Substitutions in a nanobody against a GyrI-like domain-containing protein

The target is a GyrI-like domain-containing protein from Bacillota, and the sequence used here may be a single domain of it. Its site combines an exposed stretch of β-strand with an adjoining helix and nearby loops. All structures and effects on binding described here come from computational prediction, not from laboratory measurement.

Target sequence: MYFETIPAENCVEILHIGAYDDEPISFQKMDLFAKETNVKRSKNYHREIYLNNENRVSKDKLKTILYYPIE

Starting binder, a 124-residue nanobody: QVQLVESGGGSVQAGGSLRLSCAASGSISDDYVMAWFRQAPGKGREGVAVIIGNTRYADAVKGRFTISQDNAKNTLYLQMNSLKPEDTAMYYCAANKDGVVLRPSNFFIAMDYWGQGTQVTVSS

Folding the sequences together gives this model.
């Protein structure tokens, strides 16, 4: 768990709820948001923050923060 | 699905406090992204505070506003302290299972559910 050091750079961020294999759906929503708001993704990578653990919760209750930097 | 109703708005002098409430019909469990937005006259709608894993705030309100959620009462709160005339706006409650936000400021406003808004007016 990551609790206080959030990158200073601007990002598009989503709370992904569900299985890790469904993350592309969340990235599609992030990319649509970026297009609709005229923000440009600045890097090809993304970062993830795992808020819970698949060994402790069912896949449909997994929570992952996904974010990528923008200019 | 989810209906949101804000209350607690009103007029207050600068330096004062207000507490906004957002009552939800249906479940607002911790698998929802819950947020407060505001829109001042002549301006775009902007994010104020969000619960997405943890709490996040717009720079303009950090240290003055506190977002909280009571799942047992299906209610989202915004405690607003040290109010300034610049805080004058219509305040909206919003919820989304899949909400996307712009960090650190200017949260995305494509939330699935919105309240009707409650007016906050801060006079000097």
């Amino acid at each position: 768990m990551y609790f206080e050091t959030i990158p200073a750079e601007n990002c598009v961020e989503i709370l992904h709820i569900g299985a890790y294999d469904d993350e592309p759906i969340s990235f599609q929503k992030m990319d649509l948001f970026a297009k609709e708001t005229n923000v440009k993704r600045s890097k090809n990578y993304h970062r993830e923050i795992y808020l819970n653990n698949e060994n402790r919760v069912s896949k449909d209750k997994l929570k992952t923060i996904l974010y990528y930097p923008i200019e | 699905q989810v209906q949101l109703v804000e209350s607690g708005g009103g007029s207050v002098q600068a330096g004062g406090s207000l507490r906004l409430s957002c009552a939800a019909s249906g479940s607002i469990s911790d698998d929802y992204v819950m947020a407060w937005f505001r829109q001042a006259p002549g301006k775009g709608r902007e994010g104020v505070a969000v619960i997405i894993g943890n709490t996040r705030y717009a720079d303009a309100v950090k240290g003055r506003f506190t977002i909280s959620q009571d799942n047992a009462k299906n209610t989202l709160y915004l405690q607003m302290n040290s109010l300034k005339p610049e805080d004058t706006a219509m305040y909206y409650c919003a919820a989304n299972k899949d909400g996307v936000v712009l960090r650190p400021s200017n949260f995305f406003i494509a939330m699935d559910y919105w309240g009707q808004g409650t007016q906050v007016t801060v006079s000097s």

Residues are numbered sequentially along each chain, without an antibody numbering scheme. At the start, the binder's CDR3 runs along the target strand, with Val101 and Arg103 making backbone hydrogen bonds to target Glu13 and Cys11. Binder Val100, Leu102 and Phe108 lie against Phe33 on the target helix, while Ile52 in CDR2 covers target Ile14 and Leu15. Salt bridges join binder Arg56 and Arg103 to target Glu13, binder Asp30 to target Lys63, and binder Asp98 to target Lys29. Each design is built on, and compared with, the best one so far, called the baseline.

Design 1. Swapped into the starting binder, Asn54Gln + Ala58Thr + Arg103Tyr + Ile109Thr boosts predicted binding. In CDR3, Tyr103 gives up the arginine's salt bridge to target Glu13 but hydrogen-bonds to that residue, keeps the backbone bond to Cys11, and extends its packing to Ile6 and Pro7. In CDR2, the longer Gln54 reaches target Leu51 and Ile65, where asparagine had no steady contact. Thr58 grazes target Ile6, and position 109 has no lasting contact before or after. The pose shifts, bringing binder Arg56 against target Pro7 and letting binder Tyr57 form backbone hydrogen bonds with target Glu4 and Ile6. The broader footprint plausibly explains the gain, though no single substitution can be credited. All four carry forward as the new baseline.

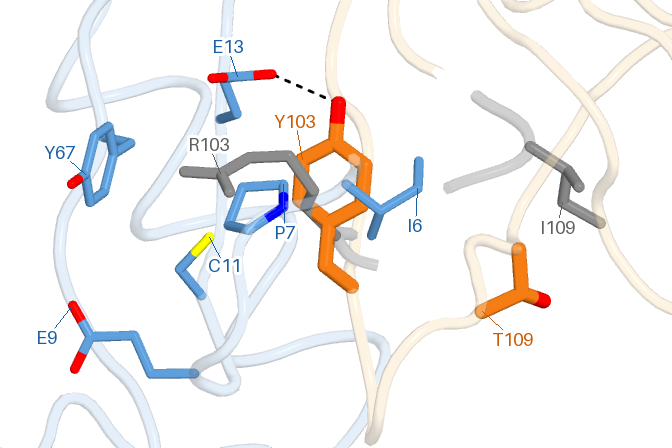
Arg103Tyr and Ile109Thr, with old side chains in gray, new ones in orange, and target residues including Ile6, Pro7, Cys11 and Glu13 in blue. These views use one predicted model apiece and draw its polar contacts as dashes; only those that persist from model to model count as bonds in the text.

Design 2. Asp30Ser + Asp31Asn + Ile52Arg + Tyr103Arg is expected to weaken the complex greatly. The variant has no reliable placement on the target, so only the old contacts can be read. The CDR1 aspartates touch the target only lightly, whereas Ile52 lies on target Glu13, Ile14 and Leu15, and Tyr103 covers Ile6 and Pro7. Putting charged arginines at both packing positions is the likelier cause, although the effects are not separated.

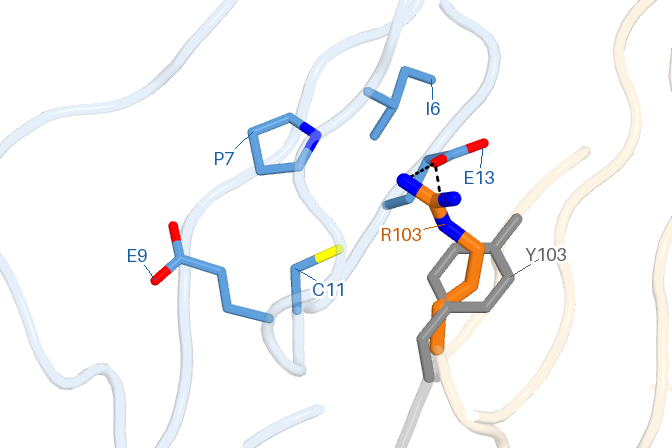
Tyr103Arg beside target Ile6, Pro7, Cys11 and Glu13.

Design 3. In silico, Asp31Asn + Gly53Phe + Asp59Gly + Gly99Thr should lower affinity. All four original residues make only glancing contact, and the variant's position is uncertain. Gly53 in CDR2 sits near target Leu15 and Leu51, and Gly99 in CDR3 near the strand from Glu13 to Leu15. Glycine fits tight spaces and allows unusual backbone angles, so added side chains may crowd the interface or distort these loops.

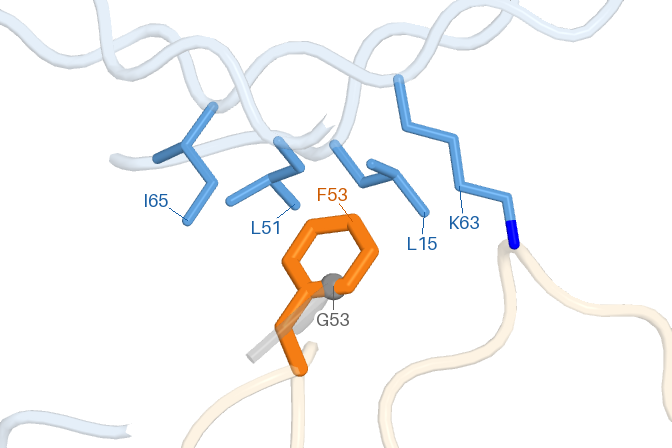
Gly53Phe with target Leu15, Leu51, Lys63 and Ile65.

Design 4. Arg56Ser, in CDR2, is a large predicted regression from the baseline. Arg56 forms a salt bridge with target Glu13, hydrogen-bonds to the backbone of Thr5, and lays its long side chain over Ile6 and Pro7. Serine has neither the charge nor the reach for this, and no well-defined complex emerges. As a lone substitution, it marks Arg56 as important, probably because it ties the target's N-terminal loop and strand to the binder at once.

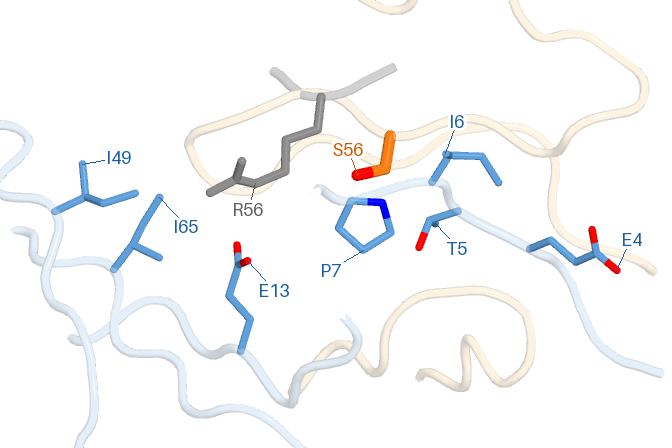
Arg56Ser among target Glu4, Thr5, Ile6, Pro7 and Glu13.

Design 5. For Tyr103Pro, the predicted result is a loss of binding relative to the baseline, and the binder's placement becomes uncertain. Proline removes the ring that covers target Ile6 and Pro7 and the hydroxyl that can bond to Glu13. It also lacks a backbone NH and restricts the chain, which likely disturbs pairing with target Cys11, a contact that both arginine and tyrosine support.

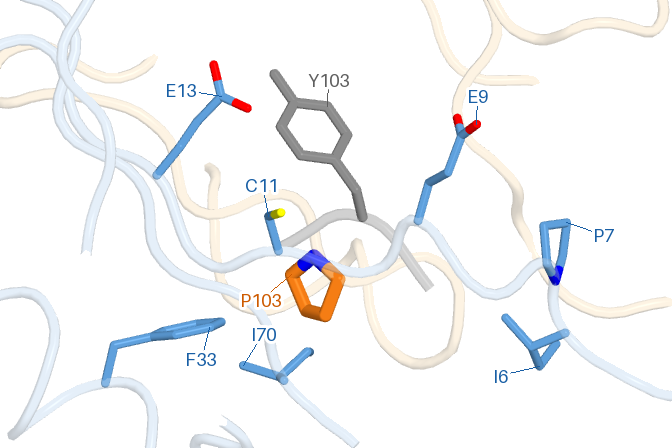
Tyr103Pro next to target Ile6, Pro7, Cys11 and Glu13.

Design 6. Introduced into the baseline, Gln54Ser + Asp98Glu + Tyr103Arg + Asn106Asp severely impairs predicted binding. No dependable pose remains. Serine is probably too short to follow Gln54 to target Leu51 and Ile65, and Arg103 removes the aromatic ring, so both main side-chain gains of design 1 are at risk. In CDR3, Asp98 only brushes target Ile14 and Asn106 has no steady partner, so their contacts explain little.

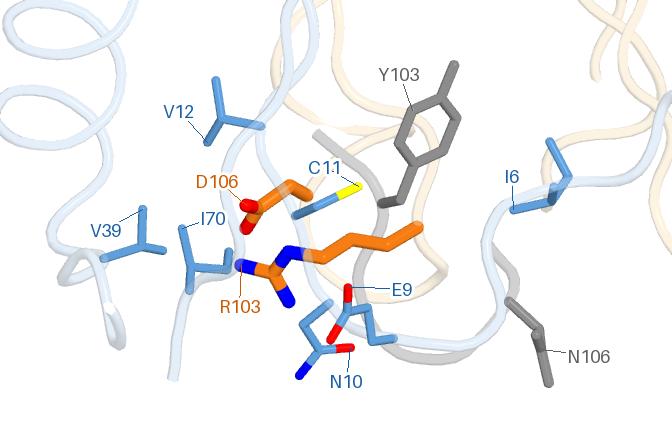
Tyr103Arg and Asn106Asp, overlaid on the baseline pose, with target Ile6, Glu9, Asn10 and Cys11.

Design 7. Tyr57Gly + Thr58Ile + Val101Phe + Tyr103Glu is expected to weaken the complex. The model cannot place this variant with confidence. Tyr57 and Val101 bond to the target through their backbones, which the replacements could do in principle, but a flexible glycine and a bulky phenylalanine may unsettle the geometry. Thr58 is peripheral. Glu103 would bring a negative charge close to target Glu13, making repulsion another plausible contributor.

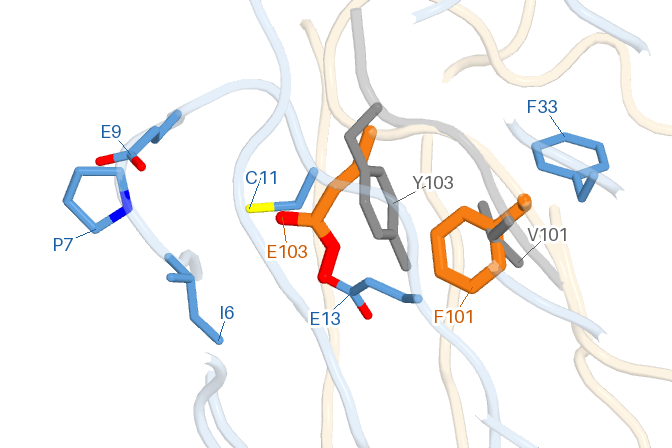
Tyr103Glu and Val101Phe with target Ile6, Pro7, Glu9, Glu13 and Phe33.

Design 8. In silico, Ile52Arg should lower affinity sharply. Ile52 rests on target Glu13, Ile14 and Leu15, and with arginine there the complex is no longer well defined. The nearby glutamate might seem to invite a positive charge, but this spot appears to need compact, nonpolar packing against the strand. This substitution alone could account for the large loss in design 2.

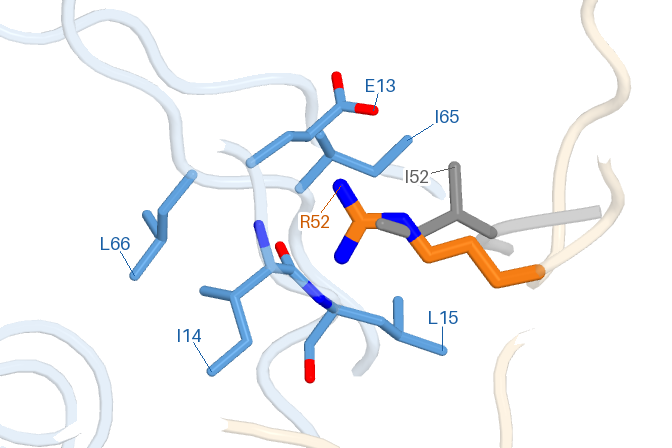
Ile52Arg, overlaid on the baseline pose, against target Glu13, Ile14, Leu15 and Ile65.

Design 9. Ile52His + Asp98Met + Val100Gln + Ala110Glu is a steep predicted step down from the baseline. Three nonpolar residues turn polar or charged: Ile52 on the target strand, Val100 against target Ile14 and Phe33, and Ala110, also against Phe33. Burying polar groups on such surfaces costs their hydration with little return, which may be why no reliable pose is found. Position 98 has little contact to lose.

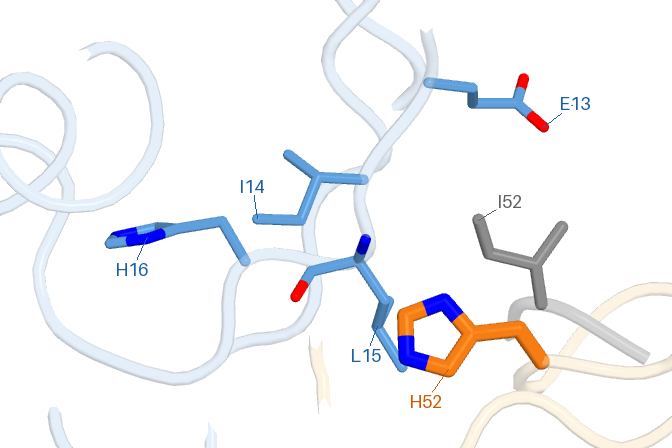
Ile52His, overlaid on the baseline pose, near target Glu13, Ile14, Leu15 and His16.

Design 10. For Tyr57His + Val100Ser + Tyr103Val + Phe108Met, the computed result is a large loss of binding, with the pose unresolved. Ser100 would offer less nonpolar surface to target Ile14 and Phe33, and Val103 is probably too short to cover Ile6 and Pro7 as tyrosine does. Tyr57 contributes backbone bonds and Phe108 has no steady contact in this baseline, so their share is harder to judge.

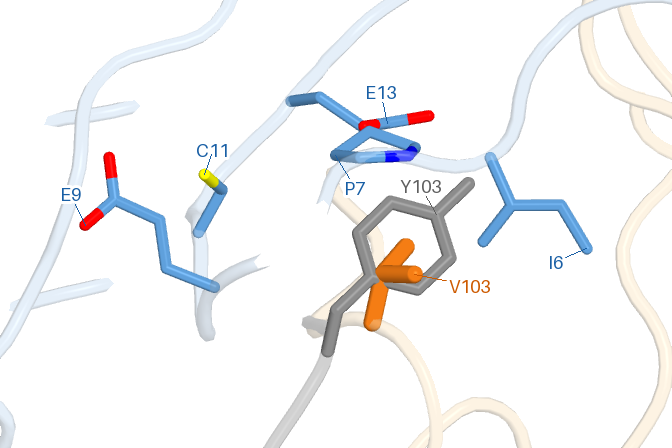
Tyr103Val with target Ile6, Pro7, Cys11 and Glu13.

Design 11. Swapped into the baseline, Ser105Leu greatly boosts predicted binding. The contacts do not explain why. Ser105 in CDR3 only skims target Asn10, Leu105 has no steady target contact, and the backbone bond from binder Tyr57 to target Glu4 is lost. Leucine may stabilize the loop's own shape, but that is conjecture. Ser105Leu joins the baseline.

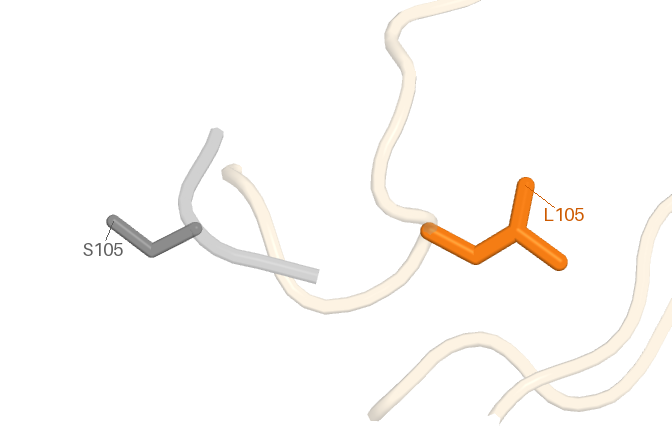
Ser105Leu with the two binders superimposed and no target residue close enough to draw.

Design 12. Asp98Leu is expected to weaken the complex. Asp98 lies against target Lys29, and leucine keeps that contact while adding one with Phe33. The extra packing brings no net benefit. Although no salt bridge is seen in this baseline, a negative charge beside the lysine may still help, or aspartate may better support the CDR3 conformation.

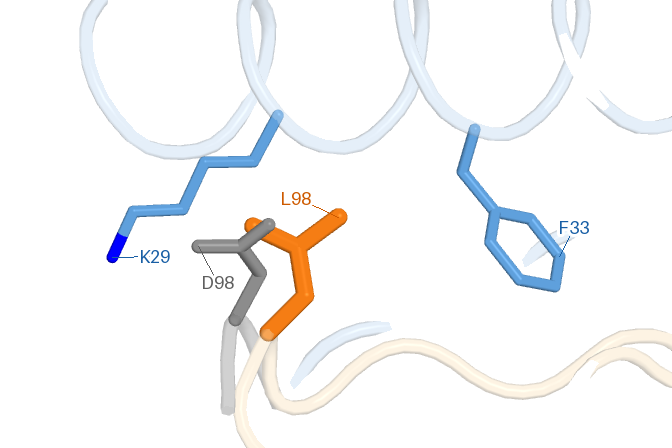
Asp98Leu beside target Lys29 and Phe33.

Design 13. In silico, Gln54Asn + Val100Phe + Leu102Phe + Tyr103Phe should lower affinity. Asn54 keeps target Leu51 but loses Ile65 and the glutamine's hydrogen bond to the Thr5 backbone. Phe100 holds target Ile14 and Phe33 but loses Met30. Phe102 adds target Val12, Thr37 and Ile70 to the leucine's Phe33 and Val39, and Phe103 reproduces the tyrosine's contacts. Binder Arg56 trades target Pro7 for Glu4. The losses at 54 and 100 may outweigh the wider reach at 102, but none is tested alone.

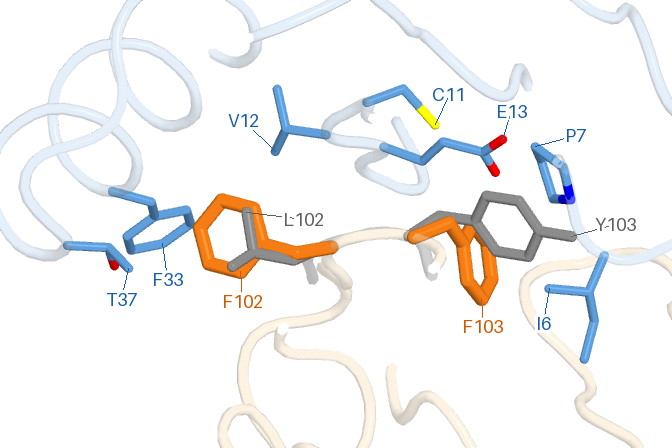
Tyr103Phe and Leu102Phe with target Ile6, Pro7, Val12, Phe33 and Thr37.

Design 14. Asp30Ser + Asp31Leu + Val100Tyr + Phe108Lys is a major predicted regression from the baseline, leaving no trustworthy pose. Val100 nestles among target Ile14, Met30 and Phe33, where tyrosine's bulk and hydroxyl may fit poorly. The CDR1 changes remove negative charges near target Leu15 and Ile17, and Lys108 replaces a ring with no steady target contact that could still support the loop. Any of these may contribute.

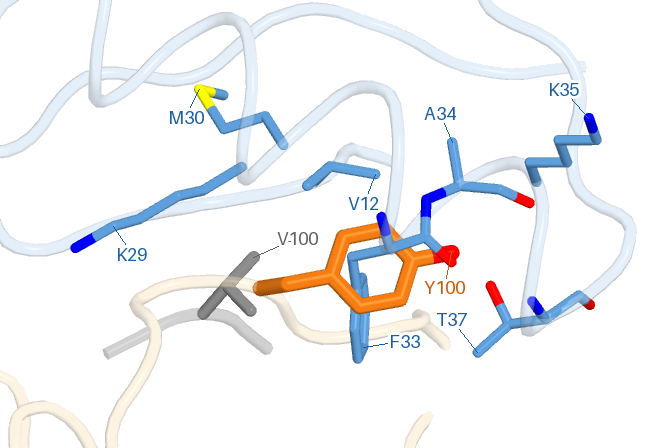
Val100Tyr, overlaid on the baseline pose, near target Val12, Lys29, Met30 and Phe33.

Design 15. For Asn96Tyr + Asp98Trp + Gly99Ala + Pro104Lys, the predicted result is a large loss of binding. The variant cannot be positioned reliably. Large rings replace small polar residues near target Phe33 and Lys29, while Gly99 has a backbone hydrogen bond to target Leu15 and Pro104 rests on Asn10. Changing both the glycine and the proline could reshape the part of CDR3 that follows the strand.

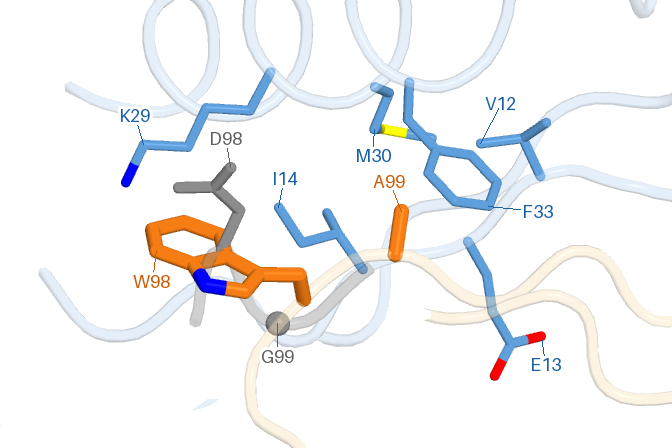
Asp98Trp and Gly99Ala with target Glu13, Ile14, Lys29, Met30 and Phe33.

Design 16. Placed in the baseline, Asn96Asp impairs predicted binding. The faint contact between this CDR3 position and target Phe33 disappears, and binder Arg56 loses its packing with target Pro7. These small changes explain the result only weakly. The added charge may be unfavorable near the nonpolar helix face, or may alter the base of the loop.

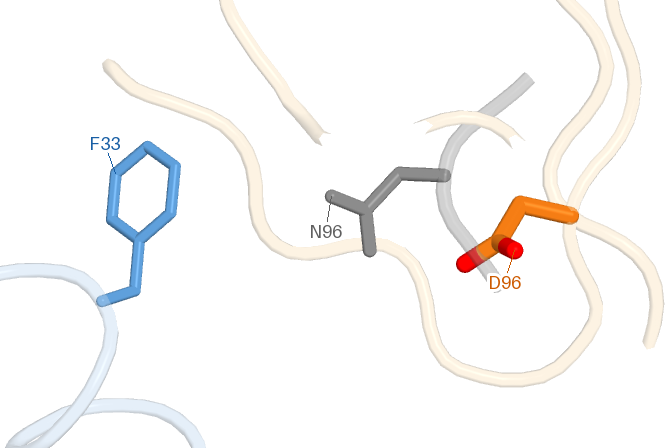
Asn96Asp near target Phe33.

Design 17. Val100Leu is expected to strengthen the complex greatly. Leucine meets the same target residues as valine, Ile14, Met30 and Phe33, and its extra carbon probably fills the space between strand and helix more fully. Elsewhere, binder Ile52 gains target Ile65, and binder Arg56 settles against target Glu4 and Thr5 while leaving Pro7. Val100Leu is carried forward.

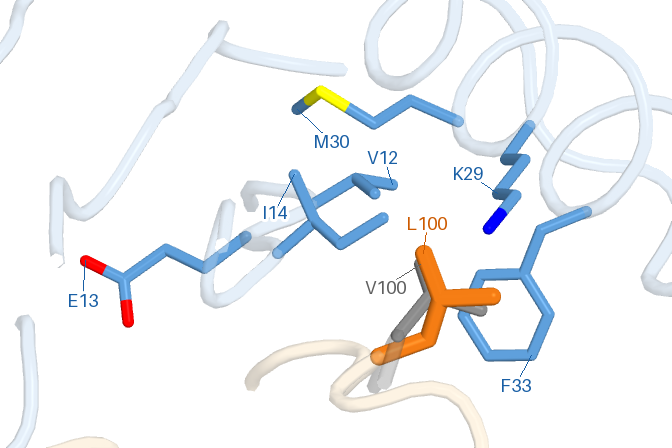
Val100Leu among target Val12, Ile14, Met30 and Phe33.

Design 17 is the best overall, with a confidently modelled interface and predicted binding far better than the start. It carries Asn54Gln + Ala58Thr + Val100Leu + Arg103Tyr + Ser105Leu + Ile109Thr.

Final sequence: QVQLVESGGGSVQAGGSLRLSCAASGSISDDYVMAWFRQAPGKGREGVAVIIGQTRYTDAVKGRFTISQDNAKNTLYLQMNSLKPEDTAMYYCAANKDGLVLYPLNFFTAMDYWGQGTQVTVSS

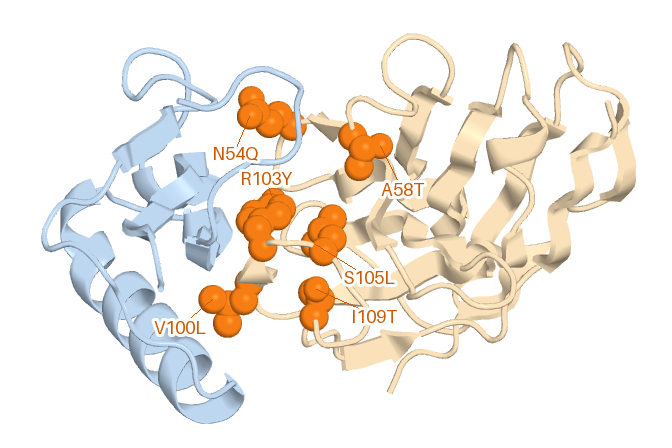
The final complex, with the target in pale blue, the binder in pale orange and side chains that differ from the start as orange spheres.

The predictions favor a binder that pairs its backbone with the target and packs nonpolar side chains alongside. Binder Gly99, Val101 and Tyr103 bond to target Leu15, Glu13 and Cys11, while Tyr57 bonds to target Glu4 and Ile6. The clearest side-chain preferences are leucine at 100 for target Ile14, Met30 and Phe33, isoleucine at 52 against the strand, and arginine at 56 for the Glu13 salt bridge. Leucine at 105 is also strongly favored, for reasons the interface does not reveal. An aromatic ring at 103 over target Ile6 and Pro7, glutamine at 54 reaching Leu51 and Ile65, and leucine at 102 against Phe33 complete the surface, though their individual contributions are less certain.

Taken singly, arginine at 52, serine at 56, proline at 103, leucine at 98 and aspartate at 96 are all disfavored. Polar or aromatic residues at 100 and replacements for Gly53 or Gly99 appear only in combinations with weaker predicted binding, so they call for caution without being individually ruled out.